The target is a bacterial ABM domain-containing protein: MILRGTTADFRGVELAFFRLKNDVSEAQLLAFSERVDNMFLANQEGLLARFLLRGNAGHYADVTFATTQTRAEEICQLWLSHVAAKAYLTLLDECSVDMSFWTRIG

The starting design is a 67-residue minibinder: NPKESAKRLKLKILYYAPKYRLLREGKKYTKEEFREALFEHIKEAVKNEPDITEEDIREAIDYQMAQ

Predicted complex (target, then binder):
Amino acid sequence: MILRGTTADFRGVELAFFRLKNDVSEAQLLAFSERVDNMFLANQEGLLARFLLRGNAGHYADVTFATTQTRAEEICQLWLSHVAAKAYLTLLDECSVDMSFWTRIG
Amino acid sequence: NPKESAKRLKLKILYYAPKYRLLREGKKYTKEEFREALFEHIKEAVKNEPDITEEDIREAIDYQMAQ
């Protein structure tokens, strides 16, 4: 979890929805997610908050709040170049991944 | 195949940000113009990845656009 004191100022959001690969546990997801927080996301300027969510029937969401929508998009692309972030991505069922980017209007 | 799965996920991630940028610019694209714009952006993003071919990129774009 990332949670900055200025989180209320967010203007950008990324929503990522996914399922896990068949042999991957939620405990593994949480362990890899913590490494992503500590080694990658904590260093990203303009990232204000990040949450990993459990839904129904084996669905998950990874939600980030950034200063702007453009900053959320940039951070998303940087996931592809960090060792901890790439390791996290190997846990996901790639066909299930759905992503979107949003700007806050209220 | 784990290597192919990783390649597909990388290309999926690289599809989404240019898609949203192109839509945000408000420019009307034909379907073909949009496909080519996505192709050029993804090609630049993976230019140093010898295992990702132009065909891989086009297949990924076509798959995502068909969803």

The binder lays its first helix across a site made of target helices and a strand. In the middle, binder Leu9, Ile13 and Leu14 cover a hydrophobic patch formed by target Leu80, Leu89, Val97 and Met99, while binder Tyr16 and Tyr20 follow the strand from Asp98 to Phe101. A target acid flanks each end: Glu94 meets binder Ser5, Arg8 and Lys12, and Glu73 meets binder Arg24.

All structures here are computed, and each change in binding reflects how a structure prediction model rates the variant's interface, with nothing measured. Every step edits the best binder so far, the parent.

## Step 1: Leu14 and Ala17

L14F+A17F comes out far behind in the prediction. In the parent, Leu14 rests on target Leu80, and Ala17 sits against target Glu73 and Gln77. The variant cannot be placed reliably; two new rings may be too bulky against this target helix.

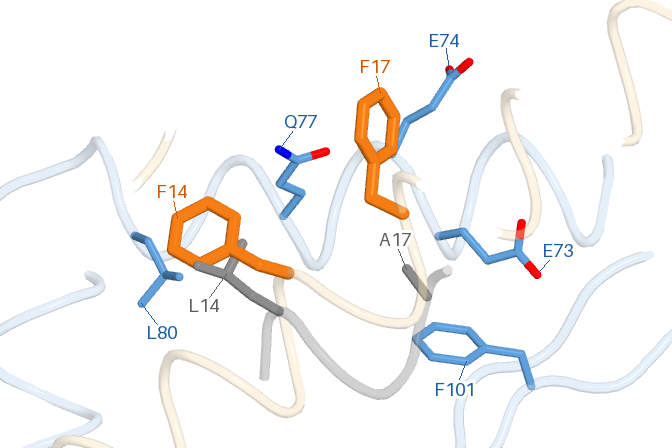
L14F+A17F near target Glu73, Gln77, Leu80 and Phe101, with old side chains gray, new ones orange and target residues blue. In every panel, a dashed line is a polar contact in that particular model; only those that persist from model to model count as bonds in the text.

## Step 2: Tyr16 and Tyr20

Y16L+Y20F is a poorer predicted binder. Tyr16 hydrogen-bonds to target Asp98 and lies on Met99, while Tyr20 covers target Ser100 and Phe101. The edits remove both hydroxyls and one ring, and without a trustworthy pose it is unclear which loss matters.

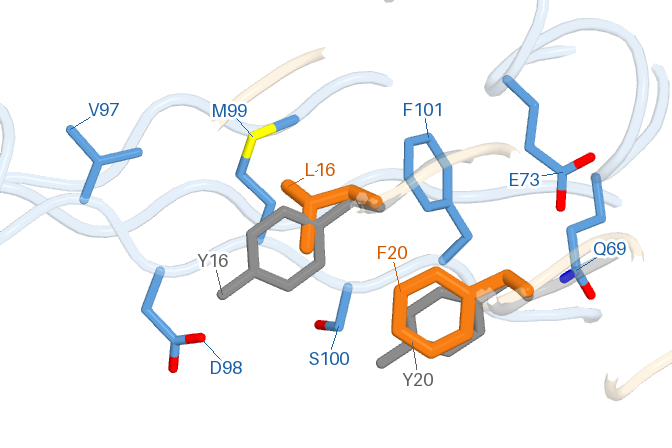
Y16L+Y20F overlaid on the parent's pose, beside target Asp98, Met99, Ser100 and Phe101.

## Step 3: Lys12 and Tyr20

With K12L+Y20H, the modelled interface deteriorates sharply. Lys12 donates hydrogen bonds to the target backbone at Glu94 and Val97, which leucine cannot do, and histidine offers target Phe101 a smaller, more polar ring. Either change could be why the binder's placement becomes uncertain.

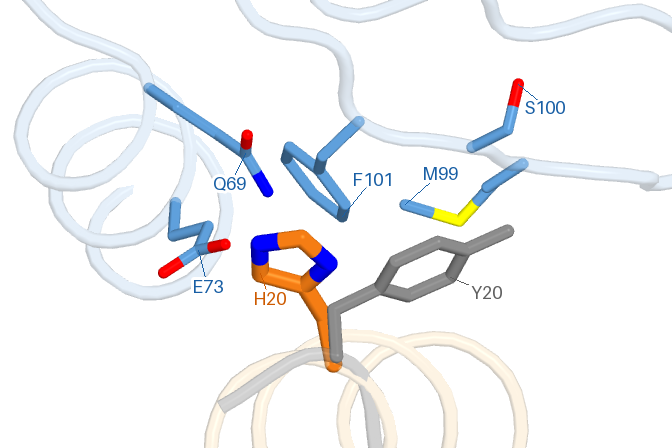
Y20H overlaid on the parent's pose, near target Ser100 and Phe101.

## Step 4: Arg8 and Lys12

R8Y+K12L is a much poorer predicted binder. No dependable pose emerges. The pair removes both the arginine that forms a salt bridge with target Glu94 and the lysine that grips the nearby backbone, plausibly unmooring this end of the helix.

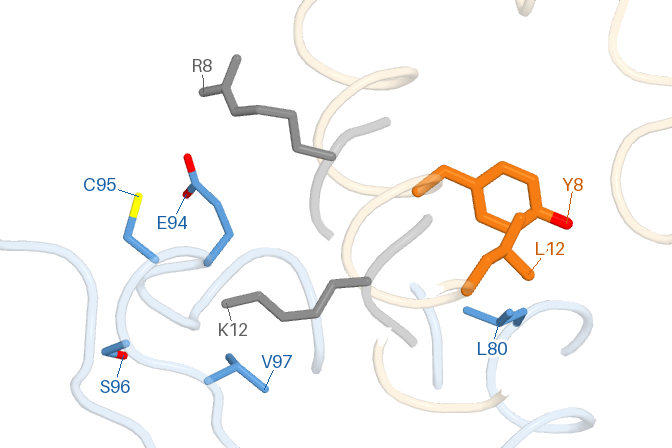
R8Y+K12L overlaid on the parent's pose, near target Glu94, Cys95 and Val97.

## Step 5: Ile13 and Pro18

I13Y+P18A finishes about level in the prediction, so the parent stays. Tyr13 keeps the isoleucine's contacts with target Leu80, Leu89 and Met99 and adds Cys76, while position 18 makes no consistent contact either way. The patch seems to have room for a ring, with no evident benefit.

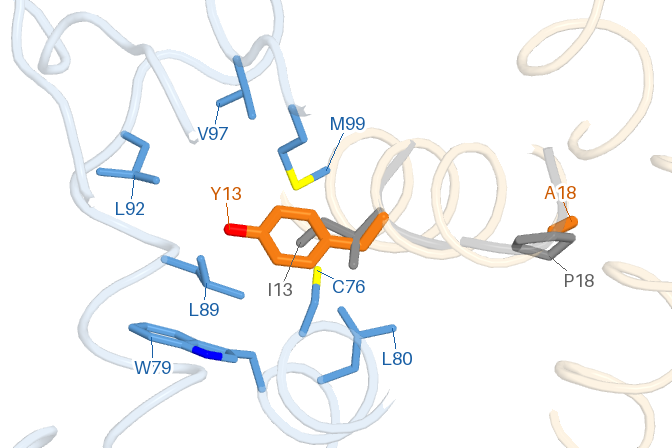
I13Y+P18A with target Cys76, Leu80, Leu89 and Met99.

## Step 6: Leu14 and Arg24

The modelled interface deteriorates with L14F+R24G. Phenylalanine enlarges the side chain resting on target Leu80, and glycine both forfeits the salt bridge to target Glu73 and tends to loosen helices. The pose is too uncertain to separate these possible causes.

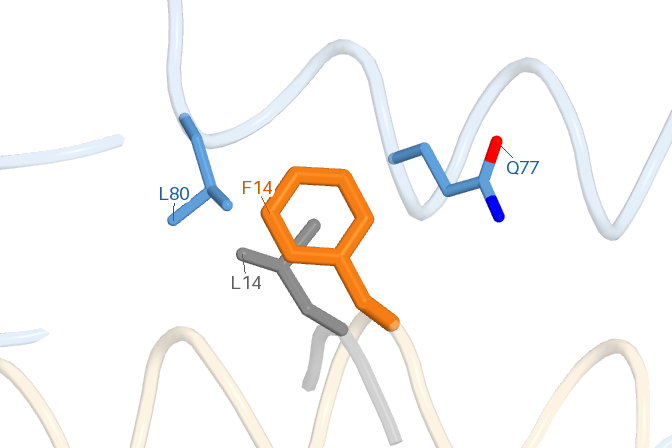
L14F beside target Gln77 and Leu80.

## Step 7: Lys10 and Pro18

K10R+P18A leaves the prediction essentially unchanged and is not kept. Lys10 leans on target Leu80, whereas Arg10 lies near the like charge of target Lys86; Ala18 just grazes target Gln77. Binder Arg8, Leu9 and Arg24 gain packing against target Glu94, Leu92 and Thr70, respectively, perhaps offsetting the repulsion.

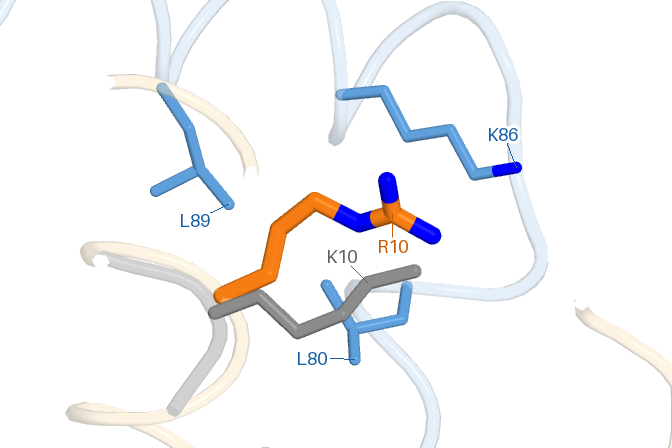
K10R near target Leu80, Lys86 and Leu89.

## Step 8: Leu9 and Tyr16

L9V+Y16N falls far behind in the prediction. Leu9 nestles among target Leu89, Glu94 and Val97, and Tyr16 spans target Asp98 and Met99. Both replacements are shorter and probably cover less hydrophobic surface, though there is no reliable pose to check.

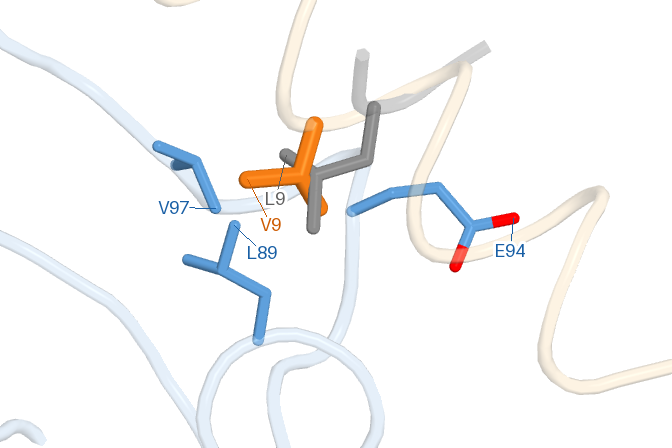
L9V among target Leu89, Glu94 and Val97.

## Step 9: Tyr16 and Ala17

With Y16F+A17I, the modelled interface improves greatly, and this becomes the parent. Ile17 retains the alanine's contacts with target Glu73 and Gln77 and extends to Cys76 and Phe101. Phe16 stays on target Met99 but gives up the hydrogen bond to Asp98, and binder Arg21 gains a salt bridge to target Glu73. Filling space between the target's helix and strand is a likely explanation, although neither edit is tested alone.

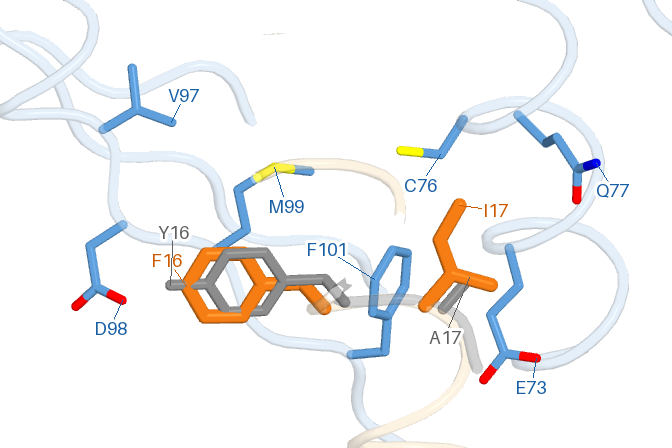
Y16F+A17I with target Glu73, Cys76, Gln77, Asp98, Met99 and Phe101.

## Step 10: Ile17 and Arg24

I17E+R24W is a far poorer predicted binder. Glutamate brings a charge to where Ile17 meets target Cys76 and Phe101, close to the acidic Glu73. Tryptophan removes the arginine that pairs with that acid and hydrogen-bonds to target Gln69. Both changes look unfavorable, and the variant finds no convincing pose.

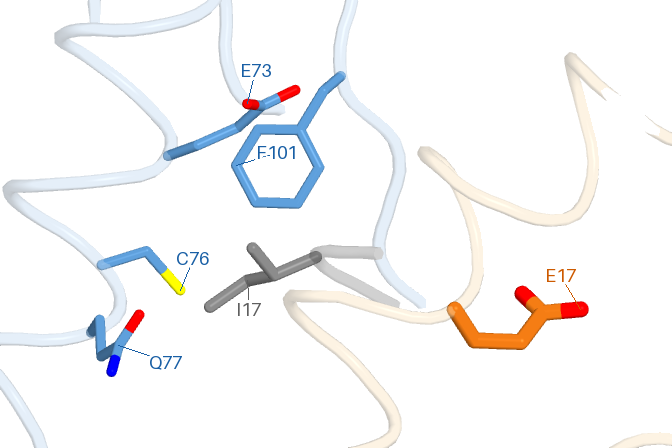
I17E overlaid on the parent's pose, among target Glu73, Cys76, Gln77 and Phe101.

## Step 11: Leu9 and Lys12

The prediction puts L9F+K12L far behind. Phe9 keeps the leucine's neighbors and adds target Leu92, but binder Ile13 loses target Leu89. Leu12 still touches target Val97, without the lysine's backbone hydrogen bonds to Glu94, Cys95 and Val97. Hydrophobic contact appears to be a poor substitute for those bonds.

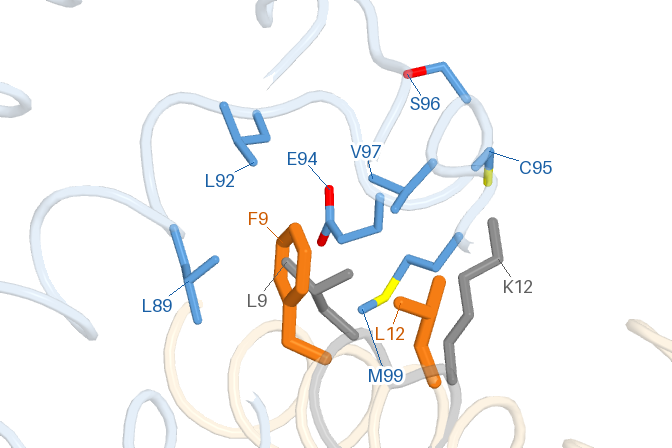
L9F+K12L near target Leu89, Leu92, Glu94, Cys95 and Val97.

## Step 12: Ser5 and Leu9

S5K+L9Y makes a poorer predicted binder. Ser5 hydrogen-bonds to target Glu94, while Lys5 finds no lasting partner despite its complementary charge. Tyr9 bonds to the backbone of target Leu89 but leaves Val97, and binder Arg8 loses its salt bridge. The cost probably lies in the disrupted network around target Glu94.

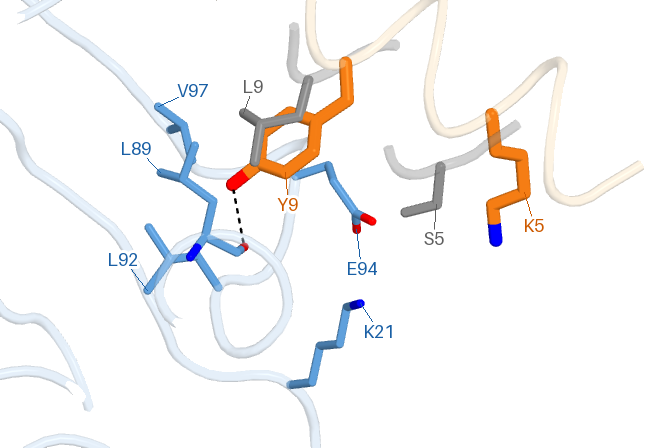
S5K+L9Y near target Leu89, Glu94 and Val97.

## Step 13: Phe16 and Tyr20

Under F16E+Y20H, the modelled interface deteriorates badly. The new side chains still meet target Met99, Ser100 and Phe101, but binder Lys12 loses its bond to target Cys95, and binder Ile13 parts from target Leu89. Smaller, more polar groups may seat the helix less well along the strand.

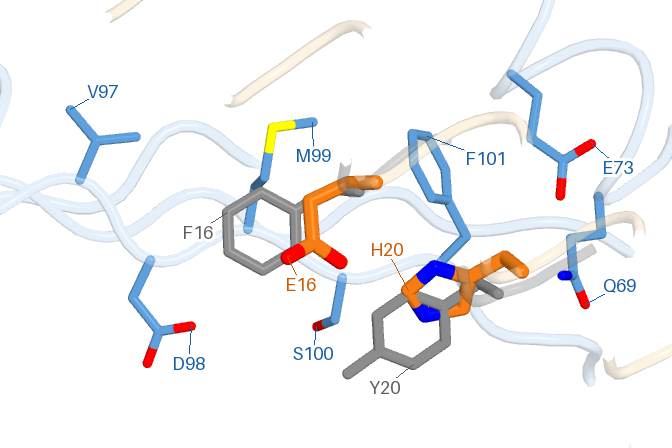
F16E+Y20H beside target Asp98, Met99, Ser100 and Phe101.

## Step 14: Pro18 and Leu38

P18A+L38A comes out far ahead in the prediction and is carried forward. Neither position, 18 in the first helix or 38 in the second, holds a target contact before or after. Binder Phe16 gains packing against target Asp98, and binder Ile17 loses target Glu73, which hardly explains the result. Replacing proline may regularize the binding helix, but P18A brings no net gain in steps 5 and 7, so L38A or the changed parent may matter.

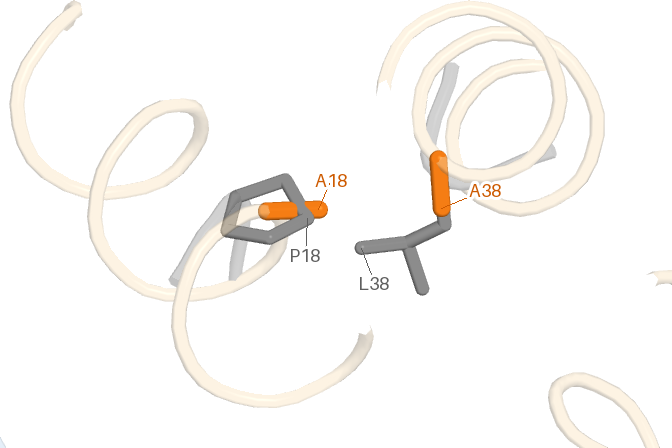
P18A+L38A, with no target residue close enough to be drawn.

## Step 15: Lys12 and Ile13

K12I+I13L trails the new parent in the prediction. Ile12 touches target Glu94 and Val97 but cannot make the lysine's hydrogen bonds, the likeliest cost. Leu13 adds target Cys76 to the old contacts. Elsewhere, binder Ser5 gains a hydrogen bond to target Lys21, and binder Leu9 loses target Val97.

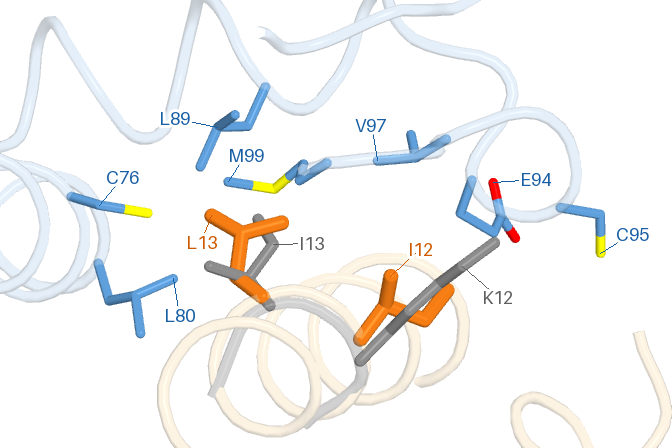
K12I+I13L with target Cys76, Leu80, Glu94, Cys95 and Val97.

## Step 16: Leu14 and Arg21

The modelled interface deteriorates with L14V+R21W. Valine only brushes target Gln77 and Leu80, where leucine packs, and Trp21 trades the salt bridge to target Glu73 for contact with Thr70. A new hydrogen bond from the backbone of binder Ala45 to target Gln77 apparently fails to compensate.

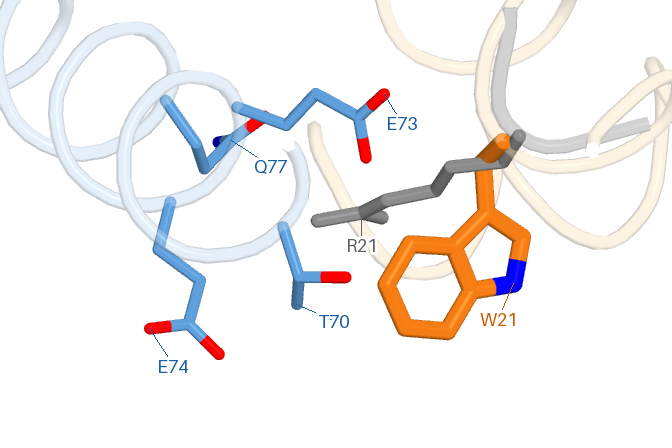
R21W near target Thr70, Glu73 and Gln77.

## Step 17: Ile13 and Ile17

I13L+I17F is a poorer predicted binder. Leu13 keeps the same partners, and Phe17 adds target Leu80 and Met99 to the isoleucine's contacts, but binder Arg21 loses its salt bridge to target Glu73. The larger ring may gain its packing at the expense of that charge pair.

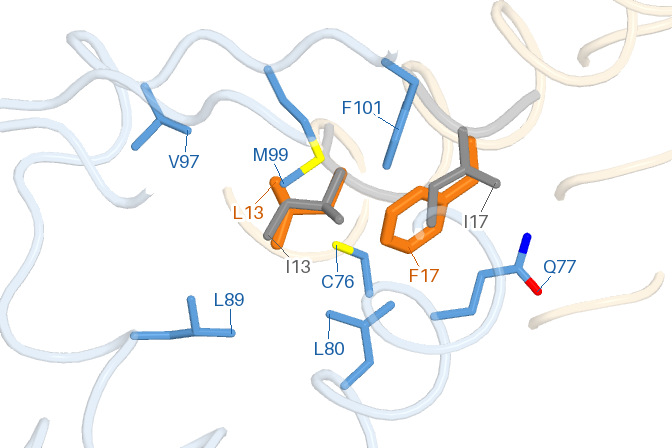
I13L+I17F among target Cys76, Gln77, Leu80, Met99 and Phe101.

## What the target wants

The best design comes from step 14, carries Y16F+A17I+P18A+L38A, and has a confidently modelled interface far ahead of the start: NPKESAKRLKLKILYFIAKYRLLREGKKYTKEEFREAAFEHIKEAVKNEPDITEEDIREAIDYQMAQ

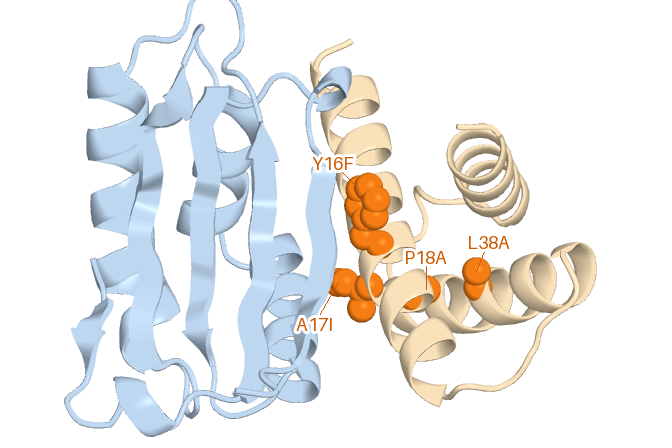
The final complex, with the target pale blue, the binder pale orange and side chains that differ from the start as orange spheres.

The predictions favor a helix with a hydrophobic middle and polar anchors at both ends, although the paired edits make each position's preference an inference. Binder Leu9, Ile13 and Leu14 cover the patch around target Leu80 and Leu89. Aromatic rings at binder positions 16 and 20 suit the target strand, with no hydroxyl needed at 16. Position 17 does best with a medium-sized hydrophobe, isoleucine, against target Cys76 and Phe101. Away from the interface, alanines at binder positions 18 and 38 are favored together.

At one end, the predictions favor binder Ser5 and Arg8 on target Glu94, with binder Lys12 bonding to the adjacent backbone. At the other, they favor binder Arg21 and Arg24 on target Glu73. They argue against replacing these anchors with hydrophobes, putting acids at binder positions 16 or 17, using phenylalanine at 17, or resizing the leucines at 9 and 14.